# Nanobody design against Campylobacter jejuni FliW

The target was the flagellar assembly factor FliW: MTLAVKCPILGFEETKNMEFSTIDEVFVRLKSLDGKDFSFVLINPYLIRPDYEFDIPTYYQELLSLTPESNMKIFNIVAIAKSIEESTVNFLAPVVINLDNNTMVQVILDTVNYPDFFQADQIANYIKK

Starting nanobody, numbered sequentially along the chain: DVQLQASGGGSVQAGGSLRLSCVASQNISPNGPMGWYRQVPGSQRERVALIREGITNYAGSVEGRFTISRDNAKNSIYLQMNNLKPEDSAVYYCRAVLLGSYWGQGTQVTVSS

The predicted pose of the binder on its target:
Amino acid sequence: MTLAVKCPILGFEETKNMEFSTIDEVFVRLKSLDGKDFSFVLINPYLIRPDYEFDIPTYYQELLSLTPESNMKIFNIVAIAKSIEESTVNFLAPVVINLDNNTMVQVILDTVNYPDFFQADQIANYIKK
Amino acid sequence: DVQLQASGGGSVQAGGSLRLSCVASQNISPNGPMGWYRQVPGSQRERVALIREGITNYAGSVEGRFTISRDNAKNSIYLQMNNLKPEDSAVYYCRAVLLGSYWGQGTQVTVSS
Repeated sequence: MTLAVKCPILGFEETKNMEFSTIDEVFVRLKSLDGKDFSFVLINPYLIRPDYEFDIPTYYQELLSLTPESNMKIFNIVAIAKSIEESTVNFLAPVVINLDNNTMVQVILDTVNYPDFFQADQIANYIKK
Repeated sequence: DVQLQASGGGSVQAGGSLRLSCVASQNISPNGPMGWYRQVPGSQRERVALIREGITNYAGSVEGRFTISRDNAKNSIYLQMNNLKPEDSAVYYCRAVLLGSYWGQGTQVTVSS
């Protein structure tokens, strides 16, 4: 499905539309439809970090027209390494999708308010036993 | 703005059970994260339970004893508290996590020895 980008993505500011698709039960893809040619692999963060908790700043809520009734999804960008365990997740910049109006933003969280969130946090930290 | 009202508190003897309810003034998305928190006077609020997309998380001190659930038809979340201990005594609050930090009035739970 096609999502409208409501706030410029850092480094990809010309991209206004992205194609969302499911890879499997854990991962999804966002592919650019305009601007530079690129894609993101994203993870449902609650599968590896069930205590992942933040508030969406009001500015982004307004851009997405979010209400408590909104059908929204949260995903986090994964930087793929040679193994999934060494791959990293950006917990400081979640992607928020409003499925009711097919809009998306990348939210930039404040490190002062979220000192345990890192932009490159290894997946191994959440799955090794 | 969504208003959240917690209820169902009361006094109970240790080992007893209580079920807290949290009713939202507007519909809450079934995928939206909701949580229960508690606070003893003079202490910081602590997360007790979180539910998102059917995935639950509990504080270690309550795991196995408390169960969070959601009823989308009633715009409600619940906290089933079993085998209550005196250290569970607190004011309990519910919260819609992603859409702001509104902490309406809580409900008092008091567990006596």

All structures and binding outcomes here were predicted, and none was checked by experiment.

## CDR1, CDR3 and the acidic patch

Round 1 tried p.Asn27Thr + p.Ser29Lys + p.Asn57His + p.Gly100Tyr, which was predicted to weaken binding. In the starting nanobody, Asn27 had rested on target Glu69, Ser29 had hydrogen-bonded to the backbone of target Pro68 and Ser70, and Asn57 had lain against target Pro50. Gly100 had only grazed the surface. The mutant could not be placed reliably, so the start remained the incumbent.

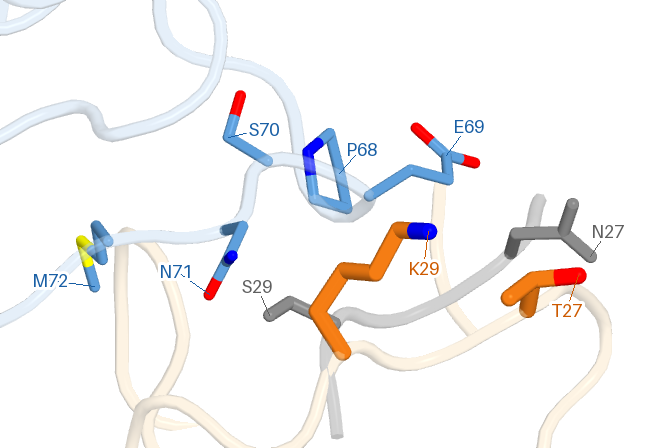
Binder p.Ser29Lys + p.Asn27Thr beside target Pro68 to Met72, with old side chains gray, new ones orange and target residues blue. Here and below, any dashes link polar atoms that lie close in one sampled model; the text goes by what most predictions agree on, which may be fewer bonds.

In round 2, p.Val97His in CDR3 was predicted to strengthen binding and was carried forward. Valine had simply packed on target Glu53, whereas histidine hydrogen-bonded to target Glu53 and Asp55 and packed along both and the intervening Phe54. A polar ring that donates hydrogen bonds probably suited this acidic patch better, even though framework Tyr37 and Arg47 gave up some contacts.

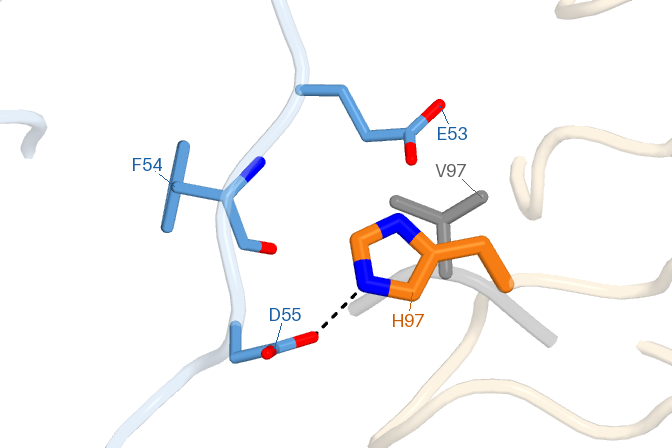
Binder p.Val97His with target Glu53, Phe54 and Asp55.

Round 3, p.Gln26Phe + p.Asn31Asp + p.Ser101Lys, was computed to be strongly unfavorable and yielded no trustworthy pose. Of the original residues, only Asn31 had been well engaged, hydrogen-bonding to target Asn71 and the Met72 backbone and packing on Lys73. Aspartate lacks asparagine's side-chain donor, which may have mattered, but that mutation was not tested alone.

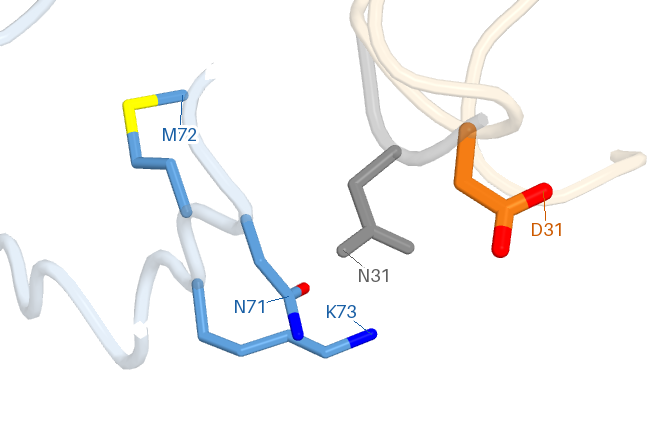
Binder p.Asn31Asp with target Asn71, Met72 and Lys73.

For round 4, p.Asn31Thr + p.Gly32Thr + p.Arg52Leu + p.Leu99Tyr was predicted to weaken binding greatly. Besides Asn31, it replaced Arg52, which had packed on target Tyr46 and bonded to the Tyr52 backbone, and Leu99, which had nestled against target Gln61, Leu66, Thr67 and Pro68. Gly32 had made no lasting contact. With the new complex uncertain, no single mutation could be blamed.

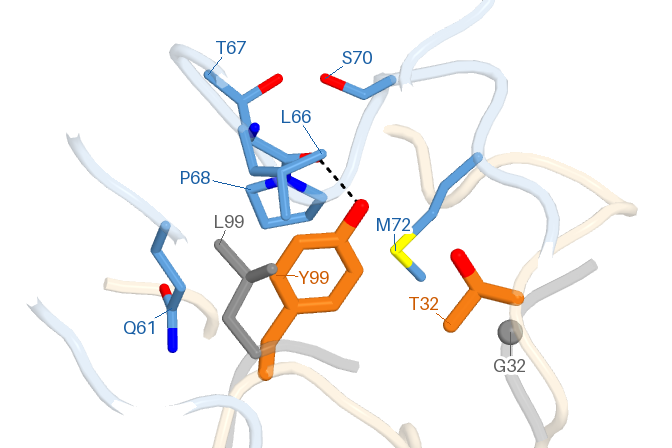
Binder p.Leu99Tyr + p.Gly32Thr near target Gln61, Leu66 to Pro68, Ser70 and Met72.

Round 5 paired p.Ser29Tyr + p.Arg52Ile and was computed to be highly unfavorable, again without a dependable pose. Ser29 had sat close against the target backbone at Pro68 and Ser70, where a large ring might not fit. The binder's Arg52, with its contacts to target Tyr46 and Tyr52, was replaced too, so crowding was only one possible cause.

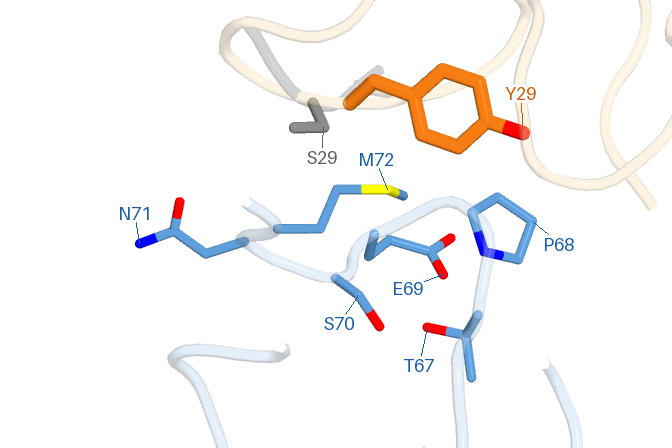
Binder p.Ser29Tyr beside target Thr67 to Met72.

A large predicted weakening of binding followed p.Ile55Val + p.Gly100Glu + p.Ser101Asn in round 6. The binder's Ile55 had packed on target Tyr46 and Leu47, while Gly100 had brushed target Asp55 and Ser101 had no stable partner. Shortening a hydrophobic contact or putting an acid beside Asp55 could have hurt, though no reliable structure emerged to show it.

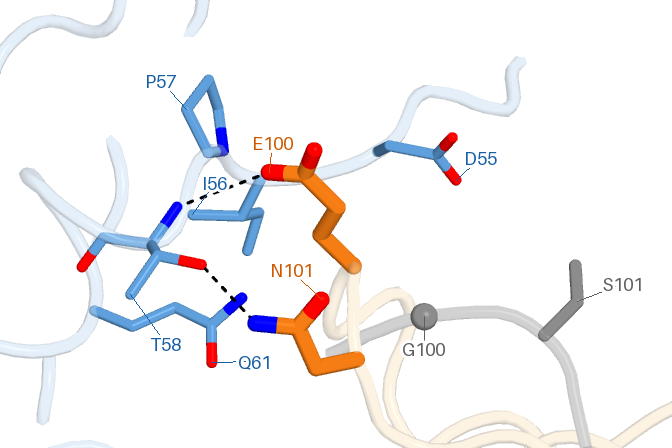
Binder p.Gly100Glu + p.Ser101Asn near target Asp55 to Thr58 and Gln61.

## CDR1 and CDR2 around target Tyr46 and Glu53

Round 7 introduced p.Asn27Arg + p.Asn31Ser + p.Pro33Lys + p.Asn57Asp, which was computed to be favorable and became the incumbent. Lys33 formed a salt bridge with target Glu53, where proline had made no lasting contact. Arg27 packed on target Glu69 and bonded to its backbone, improving on asparagine's faint touch. Ser31 kept only the bond to the target Met72 backbone, and Asp57 stayed on target Pro50. Added positive charge plausibly suited the acidic surface, although the four mutations shared the credit.

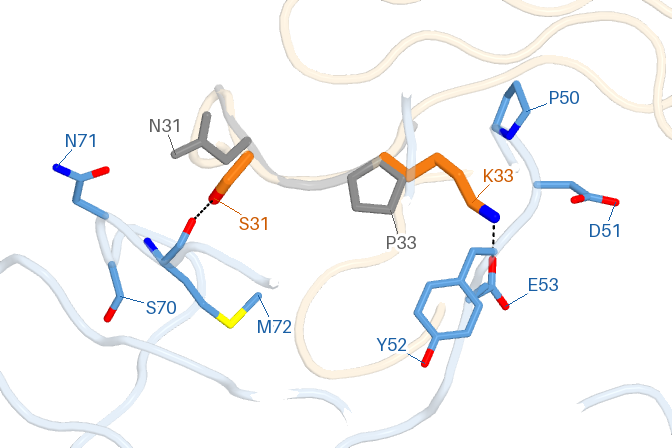
Binder p.Asn31Ser + p.Pro33Lys with target Pro50 to Glu53 and Ser70 to Met72.

In round 8, p.Arg27Asn + p.Lys33Arg + p.Arg52Phe + p.Asp57Asn was predicted to weaken binding. Arg33 turned toward target Tyr46 and the backbone of Pro50 and Tyr52, abandoning the Glu53 salt bridge. Phe52 still packed on target Tyr46 but could not hydrogen-bond to it as arginine had. Asn27 hardly reached target Glu69, while Asn57 remained on target Pro50. The missing salt bridge was a plausible but unproven cause.

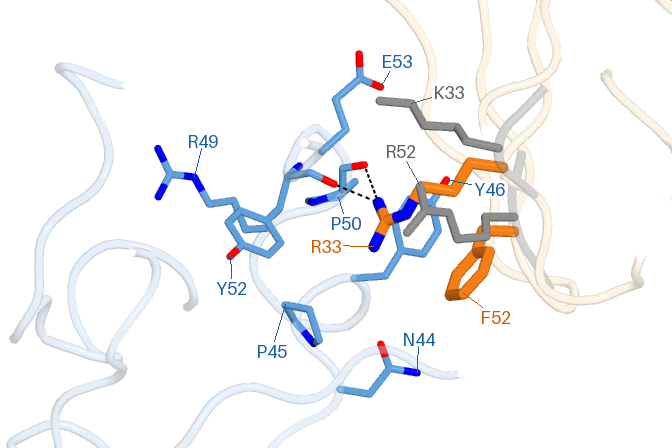
Binder p.Lys33Arg + p.Arg52Phe among target Asn44 to Tyr46, Arg49, Pro50, Tyr52 and Glu53.

## The CDR3 tip and target Pro68

Round 9, p.Leu98Gly + p.Leu99Tyr, was computed to be strongly unfavorable. Leu98 had packed on target Pro68 and Met72, and glycine retained only a trace of the Met72 contact. Tyr99 kept leucine's partners and added packing and a backbone-to-backbone hydrogen bond with target Ile56. Glycine may have both emptied a hydrophobic site and loosened the loop.

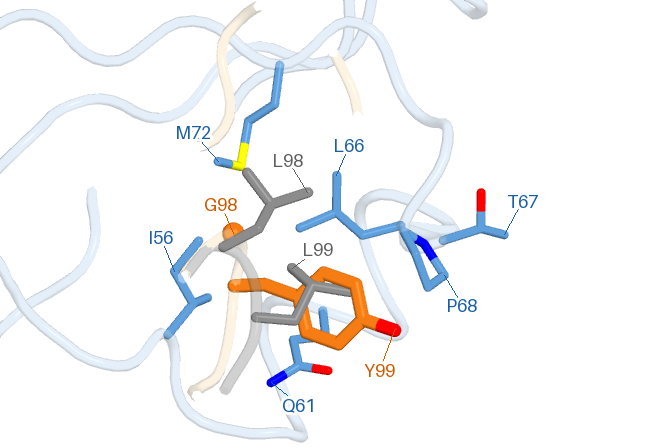
Binder p.Leu99Tyr + p.Leu98Gly with target Ile56, Gln61, Leu66 to Pro68 and Met72.

Tested alone in round 10, p.Leu99Tyr left predicted binding about unchanged, so the incumbent stayed. Tyrosine again reached target Ile56, but the binder's Leu50 lost its packing on target Asp51, and Arg52 lost its hydrogen bond to target Tyr46. These gains and losses may have canceled. The result pointed to Gly98 as the main problem in round 9.

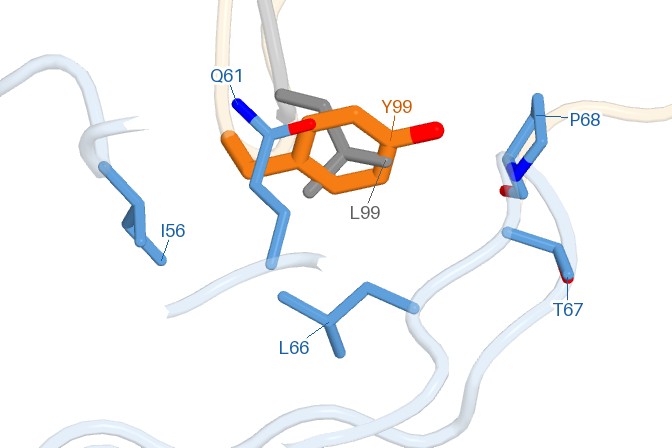
Binder p.Leu99Tyr with target Ile56, Gln61 and Leu66 to Pro68.

Round 11 combined p.Leu50Pro + p.Arg95Leu + p.Leu99Ile and was predicted to weaken binding. The binder's new Pro50 left target Asp51, and Leu95 could not replace arginine's salt bridge with target Glu53. Ile99 still packed on target Leu66 to Pro68 but met Gln61 through a backbone hydrogen bond instead of packing. Removing a positive charge from the acidic patch probably contributed.

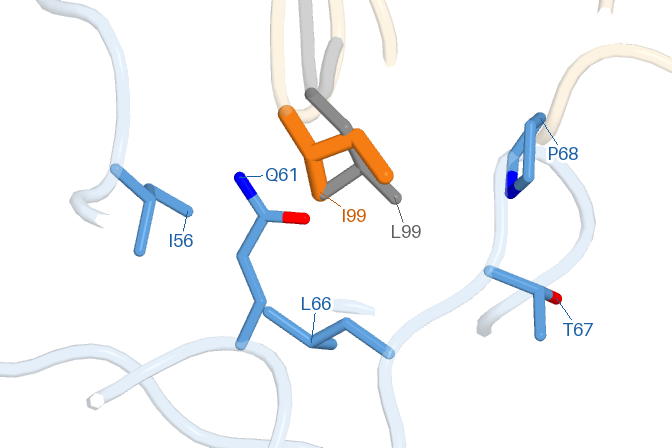
Binder p.Leu99Ile with target Ile56, Gln61 and Leu66 to Pro68.

For round 12, p.Gln26Leu + p.Lys33Arg + p.Leu98Pro + p.Leu99Tyr was computed to be roughly neutral and was not kept. Leu26 packed on target Pro68, which glutamine had only skimmed. This time Arg33 preserved the salt bridge to target Glu53 while bonding to the Pro50 and Tyr52 backbone. Tyr99 again added target Ile56, and Pro98 lost target Met72 but held Pro68. Unlike glycine, proline offers a rigid nonpolar ring, which may explain why it was tolerated.

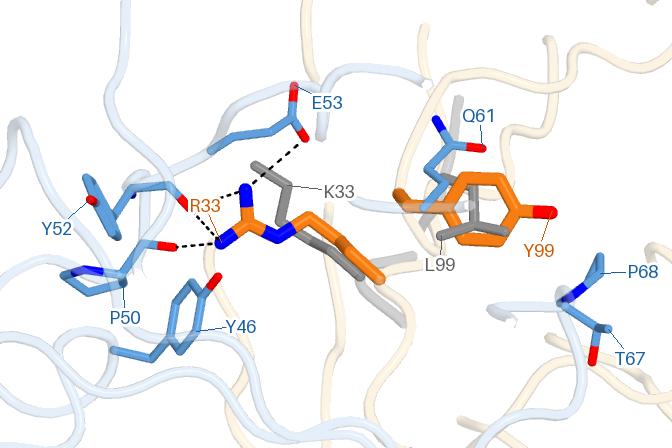
Binder p.Leu99Tyr + p.Lys33Arg with target Tyr46, Pro50, Tyr52, Glu53, Gln61, Thr67 and Pro68.

## CDR2 and the target Pro68 loop

Round 13 brought p.Ile28Leu + p.Arg52Ile, which was predicted to strengthen binding and replaced the incumbent. Leu28, like isoleucine, scarcely met the target. Ile52 packed on target Tyr46 without arginine's hydrogen bond, and Lys33 gained bonds to the backbone of target Pro50 and Asp51. Removing a nearby positive charge may have let the lysine settle, though neither mutation was isolated. Ile52's acceptance here made Tyr29 the likelier culprit in round 5.

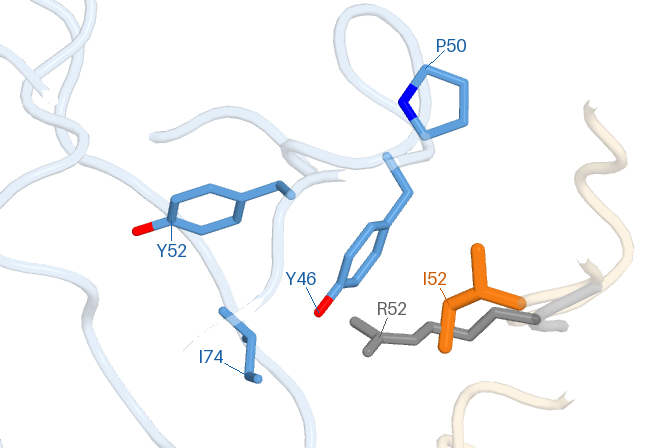
Binder p.Arg52Ile with target Tyr46, Pro50, Tyr52 and Ile74.

In round 14, p.Leu28Phe + p.Pro30Val + p.Glu53Tyr was computed to be unfavorable. Positions 28 and 30 stayed at the fringe of the interface. The binder's Glu53 had hydrogen-bonded to target Asn44 and formed a salt bridge with target Lys73. Tyrosine instead packed on Tyr46 and Lys73 and bonded to the Met72 backbone, which apparently did not make up for the charge pair.

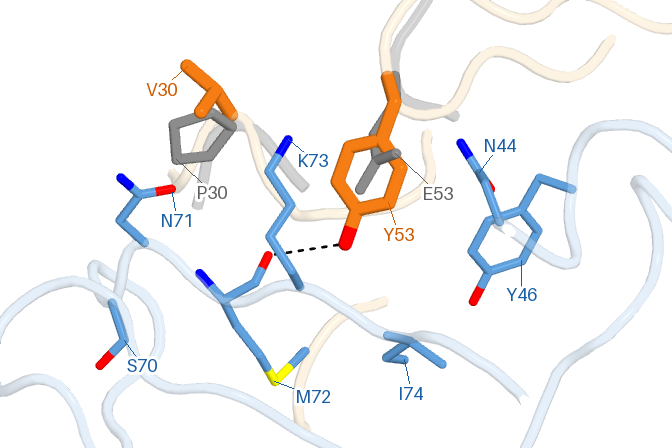
Binder p.Glu53Tyr + p.Pro30Val with target Asn44, Tyr46 and Ser70 to Ile74.

Round 15, p.Gly32Trp + p.Leu99Tyr + p.Ser101Gly, was predicted to strengthen binding and was adopted. Where glycine had made no lasting contact, Trp32 packed on target Pro68 and hydrogen-bonded to its backbone. Tyr99 gained target Ile56 and gave up Met72, while Gly101 just brushed target Asp55. Aromatic rings pack well against proline and Tyr99 alone had been neutral earlier, so Trp32 was a plausible contributor, though never tested separately.

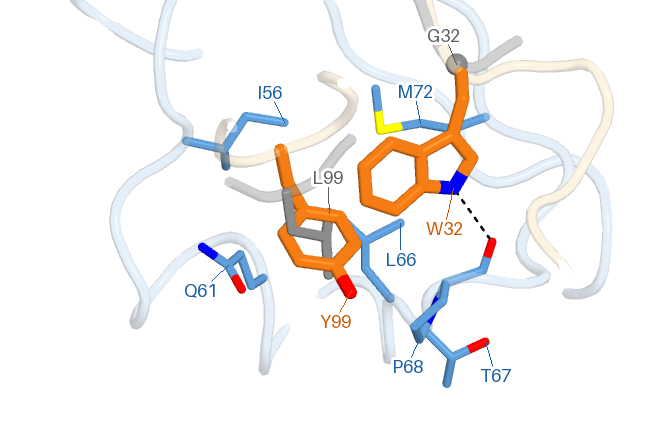
Binder p.Leu99Tyr + p.Gly32Trp with target Ile56, Gln61, Leu66 to Pro68 and Met72.

The reversion p.Arg27Asn in round 16 made little difference to predicted binding, and the incumbent was retained. Both side chains packed on target Glu69, suggesting that this position did not need a positive charge in this background.

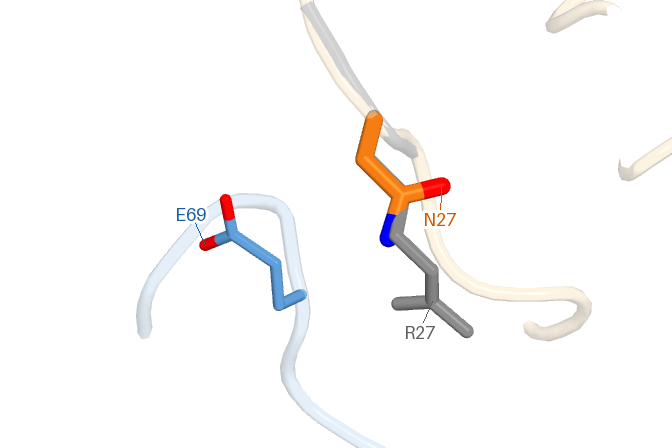
Binder p.Arg27Asn beside target Glu69.

## The whole interface

The best design came from round 15 and accumulated the mutations of rounds 2, 7, 13 and 15. It was predicted to bind far more strongly than the start, with a confidently modeled interface.

Its sequence was: DVQLQASGGGSVQAGGSLRLSCVASQRLSPSWKMGWYRQVPGSQRERVALIIEGITDYAGSVEGRFTISRDNAKNSIYLQMNNLKPEDSAVYYCRAHLYGGYWGQGTQVTVSS

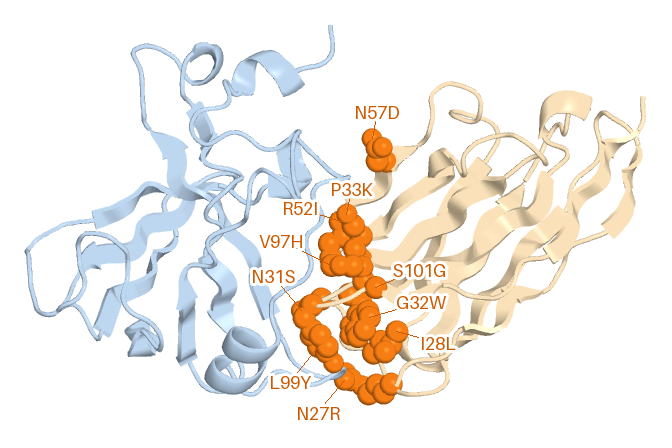
The final complex, with the target pale blue, the binder pale orange and side chains that differ from the start as orange spheres.

The predictions favored positive charges and hydrogen-bond donors facing the target's acidic patch. Binder Lys33 and Arg95 paired with target Glu53, framework Arg47 paired with target Asp51, and His97 bonded to target Asp55 and the Phe54 backbone. His97 was the only gain established by a single mutation. In the other direction, binder Glu53 and Asp57 supplied acids for target Lys73 and Lys128.

The remaining surface favored nonpolar packing combined with backbone hydrogen bonds. Binder Ile52 and Ile55 covered target Tyr46, Trp32 lay on Pro68 and Leu98 on Met72. Position 99 took leucine or tyrosine against target Gln61, Leu66 and Thr67, while the small, polar Ser29 and Ser31 followed the target backbone from Pro68 to Met72.

The clearest thing to avoid was glycine at binder position 98. Designs that broke the salt bridges from binder positions 33, 53 or 95, or put larger residues at 29 or 100, were also computed to be unfavorable, although those changes always came with other mutations.